Target, a putative pyridoxamine 5'-phosphate oxidase domain-containing protein from Winkia: MSIPVPFTSLAQVLKNYNSATLITLREGGFAKVMTVDPILKGGKILVANPRQSIKQNVAANNHVTLLWQPLQRHGWTLIVDGYGTIVADLLEIQMHSGMLHRPRAHGDGPAATVY

Starting binder, a nanobody (VHH): QVQLVESGGGLVQPGGRLRLSCAASGFTFSLLHMQWYRQSPGTERELVAAIDPESGNTDYGDSVKGRFTISRDNAKTTVYLEMNSLKPEDTATYYCSAFAEGVFYWGRGTQVTVSS

Backbone model:
Amino acid sequence: MSIPVPFTSLAQVLKNYNSATLITLREGGFAKVMTVDPILKGGKILVANPRQSIKQNVAANNHVTLLWQPLQRHGWTLIVDGYGTIVADLLEIQMHSGMLHRPRAHGDGPAATVY
Amino acid sequence: QVQLVESGGGLVQPGGRLRLSCAASGFTFSLLHMQWYRQSPGTERELVAAIDPESGNTDYGDSVKGRFTISRDNAKTTVYLEMNSLKPEDTATYYCSAFAEGVFYWGRGTQVTVSS
């Protein structure tokens, strides 16, 4: 089950989450996966002080994914795909799409709230 | 481009029923994530129901679960909302929403009023 999330709803949705997982693409290989604490500012998602490997990945391929795991049993995973840009010591992410996702077997969990 | 046109709203008594329709035109309908949202004056818009493309899996807001049913007919490019056991609290403007390729599309809305 997937429920699209508008950017304007993201701040409210994120109140039910903690740290995110950032996924960036390595050339010719596995993705780079790491924990981050993004913030919302100026119509974008910001990740402070990205490592050099993240900067290299984003420069070569700007497609990034942020994933927040649910804090509640059978809750919704939040998945945000976006376009990354390195500006000074920030990774700025422009959201392309946001989705709440859970398998049908988790349908007994909490309802999604999207405004 | 996707166009969404809602119909079927109106005035009903508590305990009544309505069926909303949302006719869609544009891109490939079978790939659209389709939703119903509602908004009453002075409140934030809220998700009522959602239906997946292809699989047809559904989910509902807590306040409507068991009373409302979302469905889709891909041949008619139409999404439905069957509303049963209507309550005064269901009074709102109902919006059909579609999501494709990073873009939300919204209908103009249809009014549902539940009162004696």

The site centred on the target's N-terminal stretch, Met1 to Pro6, together with its Trp76, the segment from His96 to Arg104, and the tail ending in Val114 and Tyr115. The nanobody met it with all three CDRs and part of its framework. Numbering is sequential along each chain, with no antibody scheme applied. All structures and effects on binding described here were computed, and none was measured. Each mutant carried one mutation in the binder and was compared with the parent sequence, meaning the best design up to that point.

The first mutation, p.Asp59Trp, replaced a CDR2 residue that lay against target Met1 and Trp76 and formed a salt bridge with target Arg102. The modelled interface deteriorated sharply, and no reliable pose was found. Losing the charge pair and forcing in a bulky ring probably both contributed.

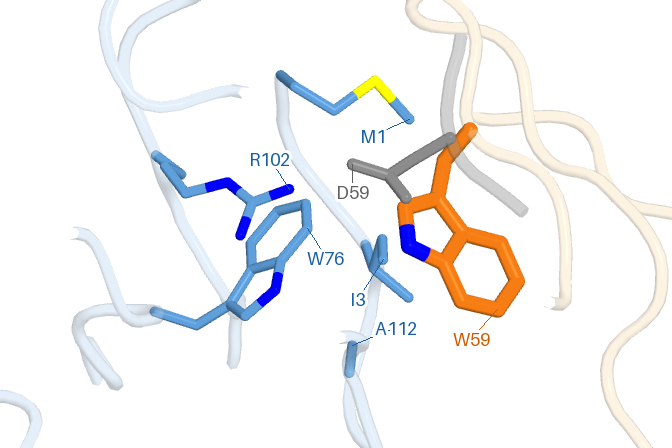
Close-up of p.Asp59Trp near target Met1, Trp76 and Arg102, with the old side chain gray, the new one orange and target residues blue. Dashes in these pictures mark polar contacts in a single prediction; a bond that most other predictions lack is treated as absent in the text.

In CDR1, p.Leu31Glu changed a leucine that had no stable contact with the target. The calculation favored this mutant, which became the parent sequence. Glutamate made no lasting contact either, so the contacts did not explain the gain.

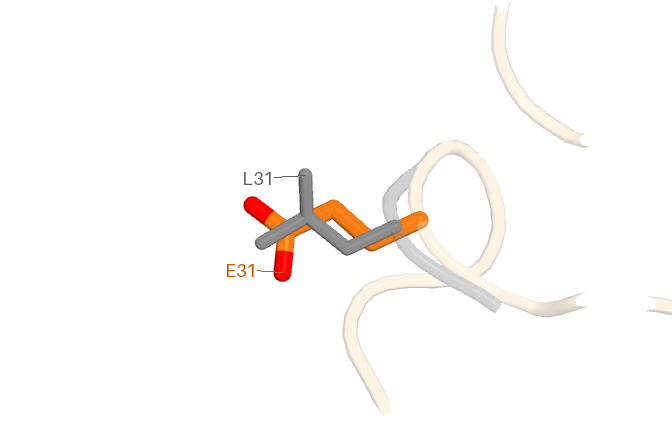
Close-up of p.Leu31Glu, with no target residue near enough to be drawn.

With p.Glu101Met, the change fell on a CDR3 glutamate that only grazed target His96. Predicted binding was much weaker. Methionine found no steady partner, although binder Asp52 gained a hydrogen bond to the backbone of target Met1. So slight a contact hardly accounted for the loss, but this part of the loop may have needed a polar side chain.

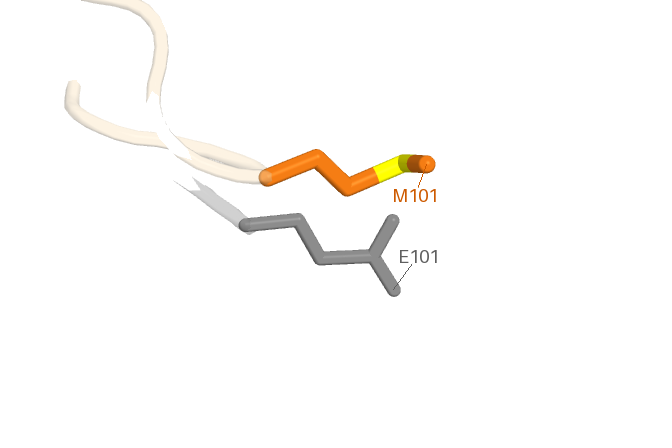
Close-up of p.Glu101Met, with no target residue close enough to show.

Binder Asp52 in CDR2 rested on target Met1 and hydrogen-bonded to the backbone of target Ser2. Its replacement in p.Asp52Tyr was strongly disfavored by the calculation, and the complex could not be placed with confidence. A large ring was probably unable to reproduce a short polar link to the main chain.

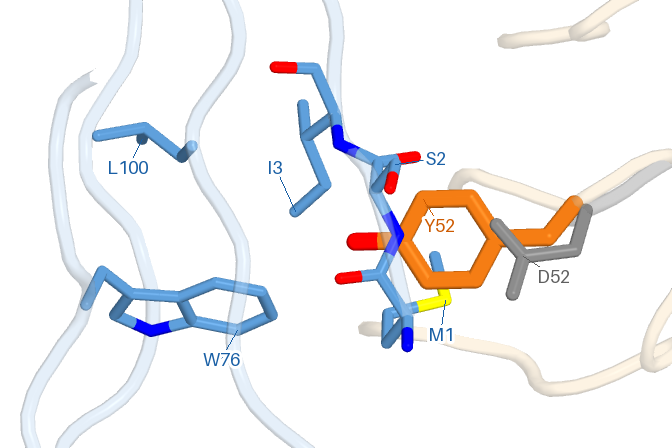
The p.Asp52Tyr mutant laid onto the parent's pose, near target Met1, Ser2, Ile3, Trp76 and Leu100.

The mutation p.Thr58Ile altered a CDR2 threonine that just brushed target Met1. The modelled interface deteriorated greatly, leaving no dependable pose. The threonine's marginal contact offered no explanation, though its hydroxyl may have helped shape the binder itself.

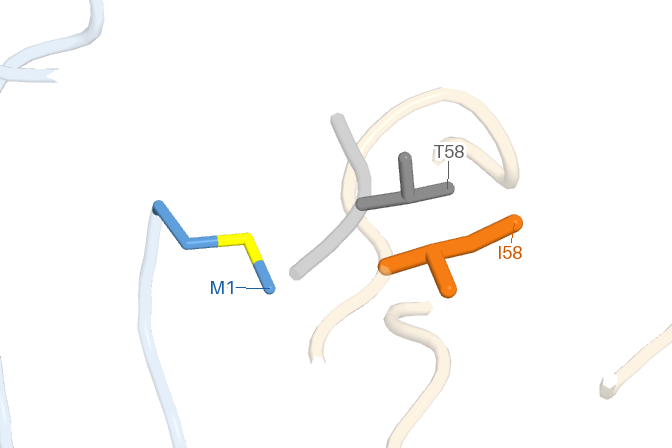
Close-up of p.Thr58Ile beside target Met1.

Next, p.Asp52Ile put a branched hydrocarbon in place of the aspartate that touched target Met1 and bonded to the target's Ser2 backbone. Predicted binding was far weaker, with no trustworthy pose. Isoleucine is much smaller than tyrosine, which suggested that the missing hydrogen bond mattered beyond any problem of bulk.

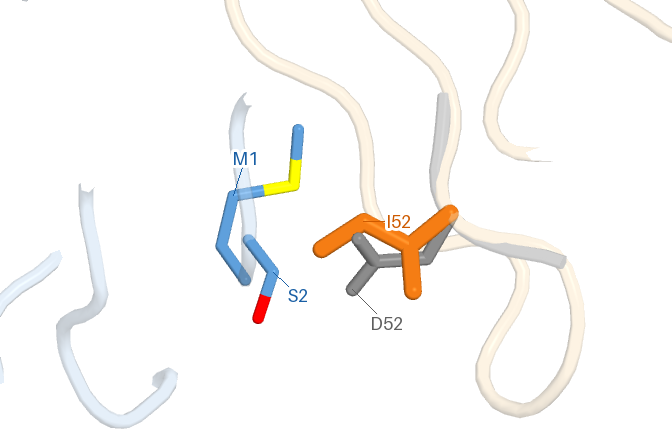
The p.Asp52Ile mutant laid onto the parent's pose, near target Met1 and Ser2.

In CDR3, p.Phe104Leu removed a ring that lay across target Pro4, Val5 and Pro6. The calculation strongly disfavored the mutant and settled on no convincing pose. Proline rings stack well against aromatic faces, and leucine, although hydrophobic, probably could not supply that flat surface.

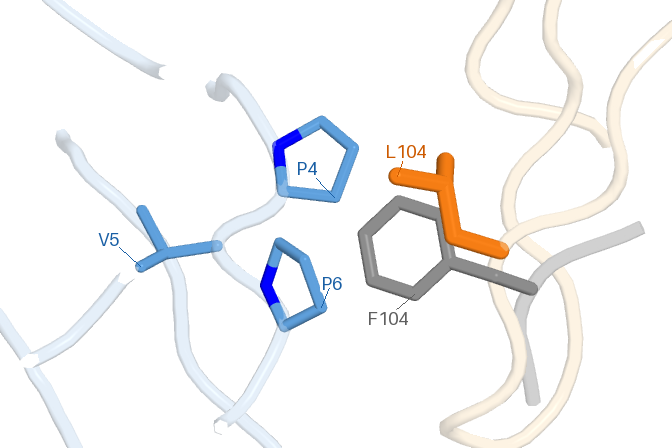
Close-up of p.Phe104Leu with target Pro4, Val5 and Pro6.

Also in CDR3, p.Gly102Pro replaced a glycine in faint contact with target His96 and Ser97. The modelled interface improved, and the mutation was carried forward alongside p.Leu31Glu. Proline packed against target His96, while neighbouring binder Glu101 gained packing on that histidine and hydrogen bonds to both it and target Ser97. Binder Phe99 lost touch with the serine. The proline probably stiffened the loop in a shape that presented the glutamate to the target.

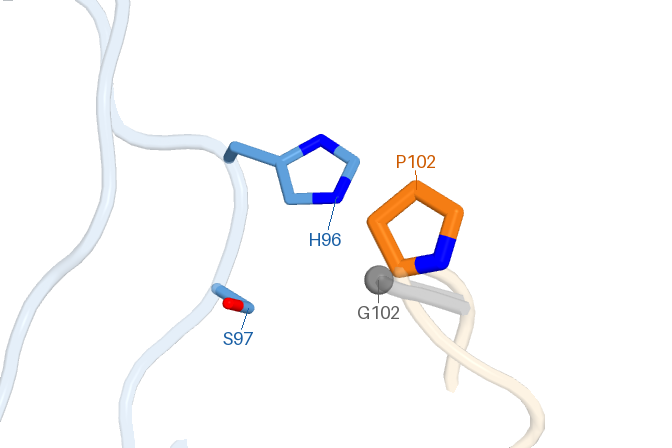
Close-up of p.Gly102Pro with target His96 and Ser97.

The mutation p.Thr58Leu returned to the threonine at the fringe of target Met1. Again predicted binding was much weaker, and no reliable pose emerged. Isoleucine shares threonine's branching at the beta carbon and leucine does not, so the likelier common cause was added hydrophobic bulk or loss of the hydroxyl.

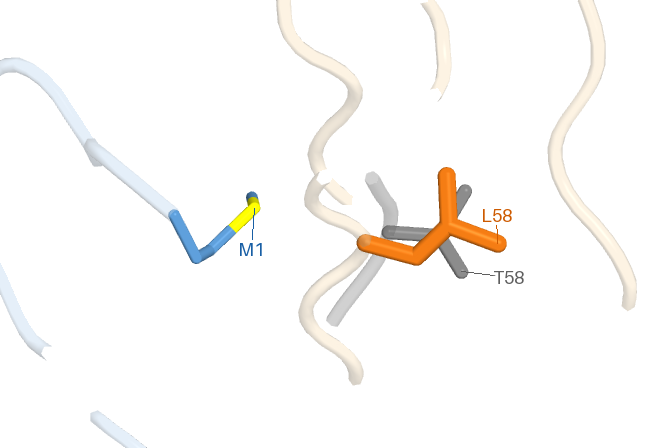
The p.Thr58Leu mutant laid onto the parent's pose, near target Met1.

Binder Ala50 in CDR2 sat against target Ile3, and p.Ala50Val enlarged it. A large deterioration of the modelled interface followed. Valine reached both target Met1 and Ile3, but binder Asp59 lost its packing on Met1. The space was probably already filled, so that the extra methyl groups displaced a neighbour.

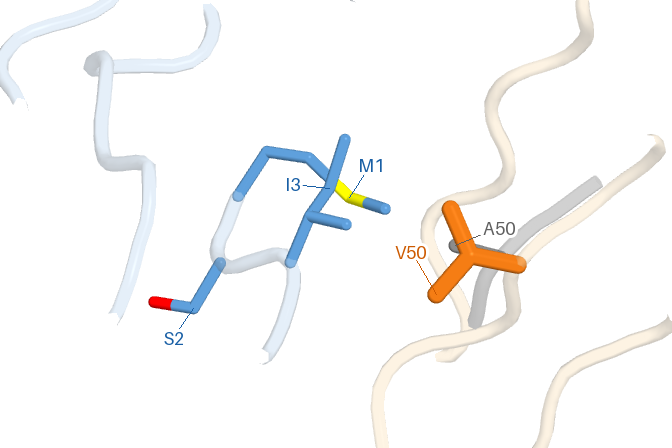
Close-up of p.Ala50Val with target Met1, Ser2 and Ile3.

Back in CDR1, p.Glu31Met exchanged the newly introduced glutamate, which still had no steady target contact. Predicted binding was essentially unchanged, and the parent sequence kept glutamate. Methionine likewise made no lasting contact. Since a neutral residue did about as well, negative charge was unlikely to explain the earlier gain over leucine.

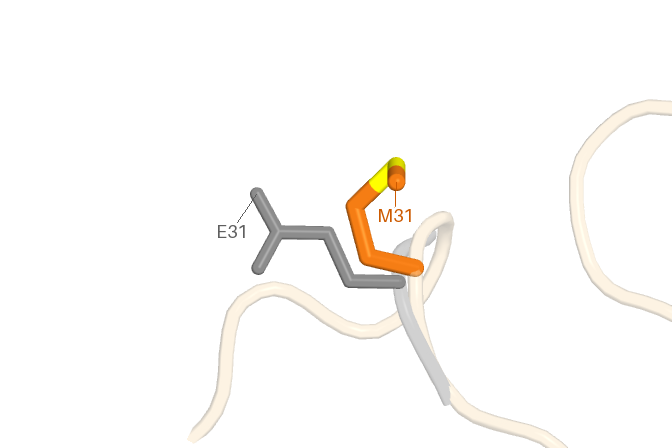
Close-up of p.Glu31Met, with no target residue within drawing range.

The mutation p.Phe104Tyr added a hydroxyl to the ring covering target Pro4, Val5 and Pro6. It was disfavored by the calculation. Tyrosine kept that packing and added hydrogen bonds to the backbones of target Val5 and Gly98. However, binder Leu47 lost its packing on target Val114, and binder Glu101 its bond to target Ser97. Accommodating the hydroxyl may have shifted the binder at a cost the new bonds did not repay.

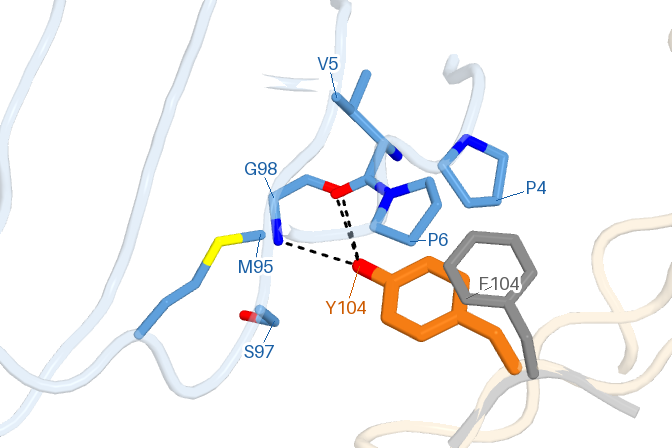
Close-up of p.Phe104Tyr with target Pro4, Val5, Pro6, Ser97 and Gly98.

In CDR2, p.Asn57Asp put a charge on a residue that hydrogen-bonded to target Arg104. Predicted binding was stronger, and this mutant became the parent sequence. Aspartate formed a salt bridge with the arginine and packed on target Met1. The backbone of binder Ser55 also bonded to the arginine, binder Glu46 met target Tyr115, and binder Asp59 met target Ile3, while binder Glu101 lost its bond to target Ser97. The gain probably came from complementing a positive charge with almost no change in side-chain shape.

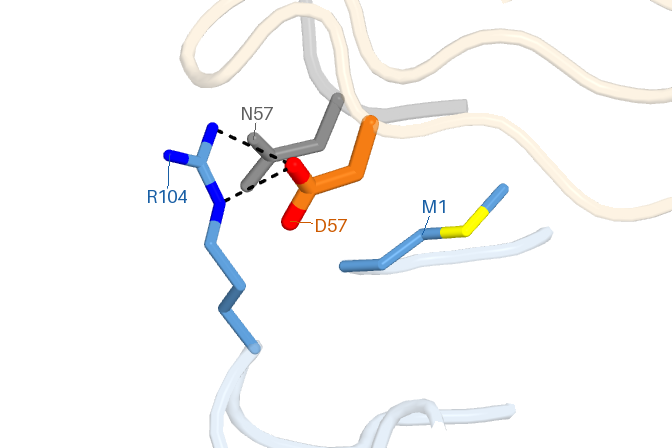
Close-up of p.Asn57Asp with target Met1 and Arg104.

Binder Phe99 in CDR3 packed against target Pro4 and Met99. With p.Phe99Leu, the modelled interface deteriorated. Leucine held only the proline, and binder Glu101 switched its hydrogen bond from target His96 to Ser97. The smaller side chain apparently could not span both hydrophobic partners.

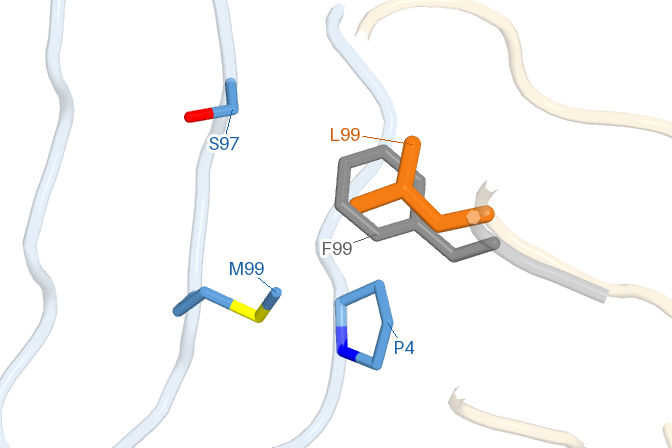
Close-up of p.Phe99Leu with target Pro4, Ser97 and Met99.

By this stage binder Asp59 packed on target Met1, Ile3 and Trp76, paired with target Arg102, and hydrogen-bonded to the backbone of target Ala112. The calculation disfavored p.Asp59Thr. Threonine preserved the packing but lost the salt bridge and the hydrogen bond. Together with the more damaging tryptophan, this suggested that a small residue could fit here but that the carboxylate added to the interaction.

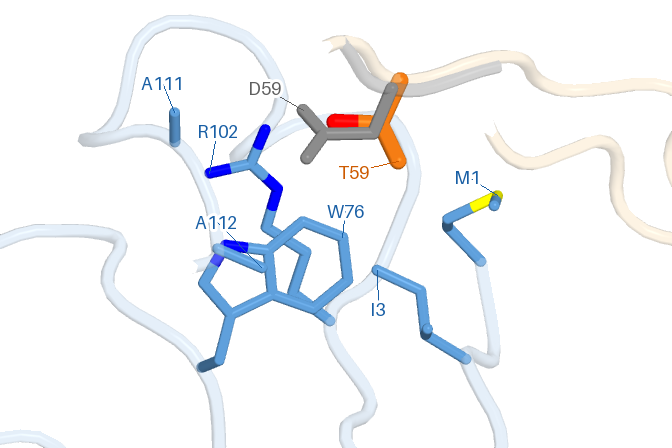
Close-up of p.Asp59Thr with target Met1, Ile3, Trp76, Arg102 and Ala112.

The mutation p.Phe104Trp enlarged the ring lying on target Pro4, Val5 and Pro6. The modelled interface was about as good as before, and phenylalanine was retained. Tryptophan covered the same residues, and binder Phe99 regained contact with target Ser97. There seemed to be room for a larger aromatic face, but no benefit from it.

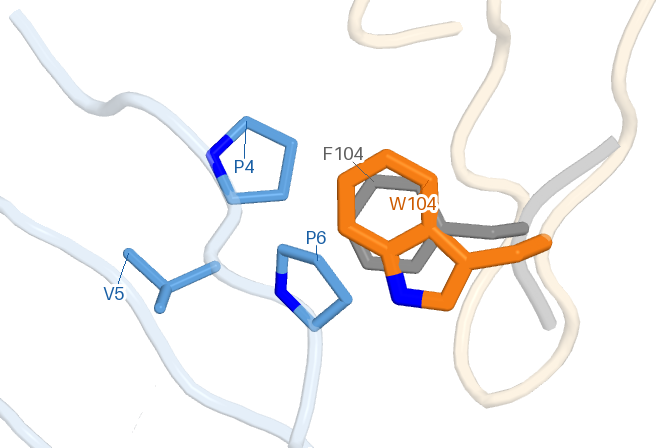
Close-up of p.Phe104Trp with target Pro4, Val5 and Pro6.

A small branched residue replaced the same ring over target Pro4 to Pro6 in p.Phe104Val. Predicted binding became far weaker. Valine reached only target Pro6, and binder Asp59 came away from target Ile3. The side chain was probably too short to cover this stretch.

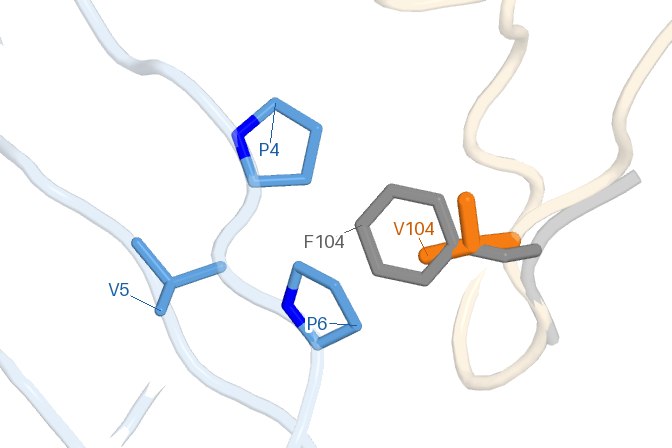
Close-up of p.Phe104Val with target Pro4, Val5 and Pro6.

In p.Asp52Pro, proline took the place of the aspartate that contacted target Met1 and the target's Ser2 backbone. The mutant was heavily disfavored by the calculation and had no credible pose. Like tyrosine and isoleucine, proline lacked the short carboxylate that made the backbone bond, and it may also have distorted CDR2.

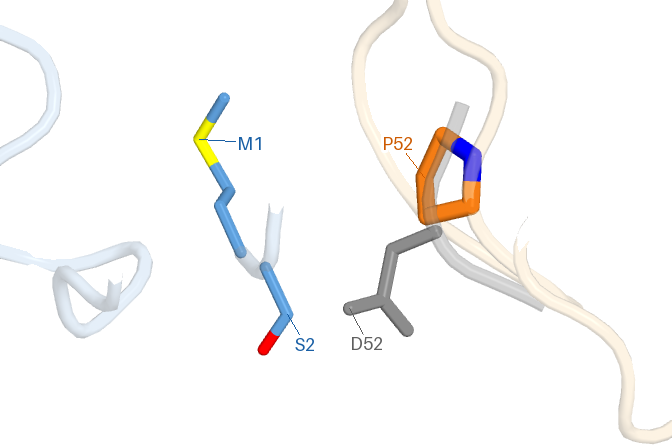
Close-up of p.Asp52Pro with target Met1 and Ser2.

The mutation p.Phe104Ile placed a longer branched chain where the ring met target Pro4, Val5 and Pro6. The modelled interface deteriorated severely. Isoleucine touched both prolines but missed the valine, and binder Asp59 again lost target Ile3. With leucine and valine, it pointed to a need for an aromatic face that hydrophobicity alone did not meet.

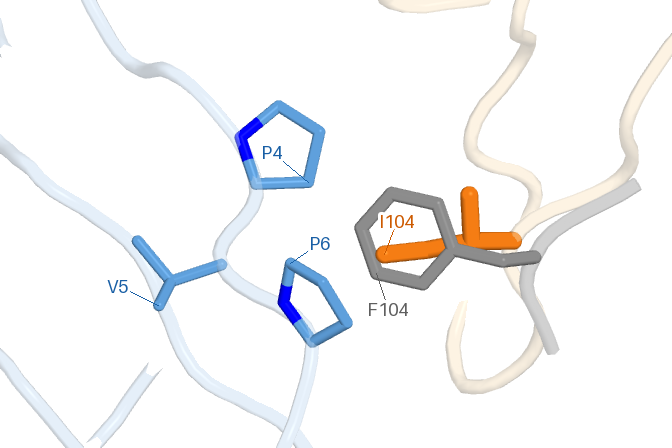
Close-up of p.Phe104Ile with target Pro4, Val5 and Pro6.

The best design overall combined p.Leu31Glu, p.Gly102Pro and p.Asn57Asp. Its predicted binding was far stronger than that of the starting nanobody, and its interface was modelled with confidence.

Final sequence: QVQLVESGGGLVQPGGRLRLSCAASGFTFSELHMQWYRQSPGTERELVAAIDPESGDTDYGDSVKGRFTISRDNAKTTVYLEMNSLKPEDTATYYCSAFAEPVFYWGRGTQVTVSS

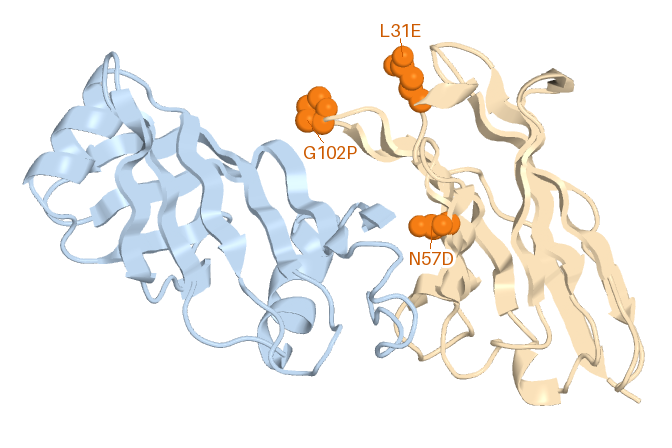
The whole final complex, with the target pale blue, the binder pale orange and the side chains that differ from the start as orange spheres.

For this target, the predictions favored short acidic side chains in CDR2: binder Asp52 against the backbone of target Ser2, and binder Asp57 and Asp59 paired with target Arg104 and Arg102, respectively. In CDR3 they favored aromatic rings over the target's proline-rich N-terminal stretch, with phenylalanine at binder position 99 and phenylalanine or tryptophan at 104. Binder Glu101 and Pro102 suited target His96 and Ser97, although the glutamate ended up near the like charge of target Asp81. Glutamate and methionine served about equally at binder position 31, away from the target. Binder His33 and Gln35 on target Pro4, and framework Tyr37, Glu46 and Leu47 on the target's tail, also contributed contacts but were never varied.

The calculations argued against enlarging binder Ala50, putting hydrophobic residues in place of binder Asp52, Thr58 or Glu101, or giving up the charge of binder Asp59. They also disfavored aliphatic replacements for binder Phe99 or Phe104, and tyrosine at 104 despite its extra hydrogen bonds.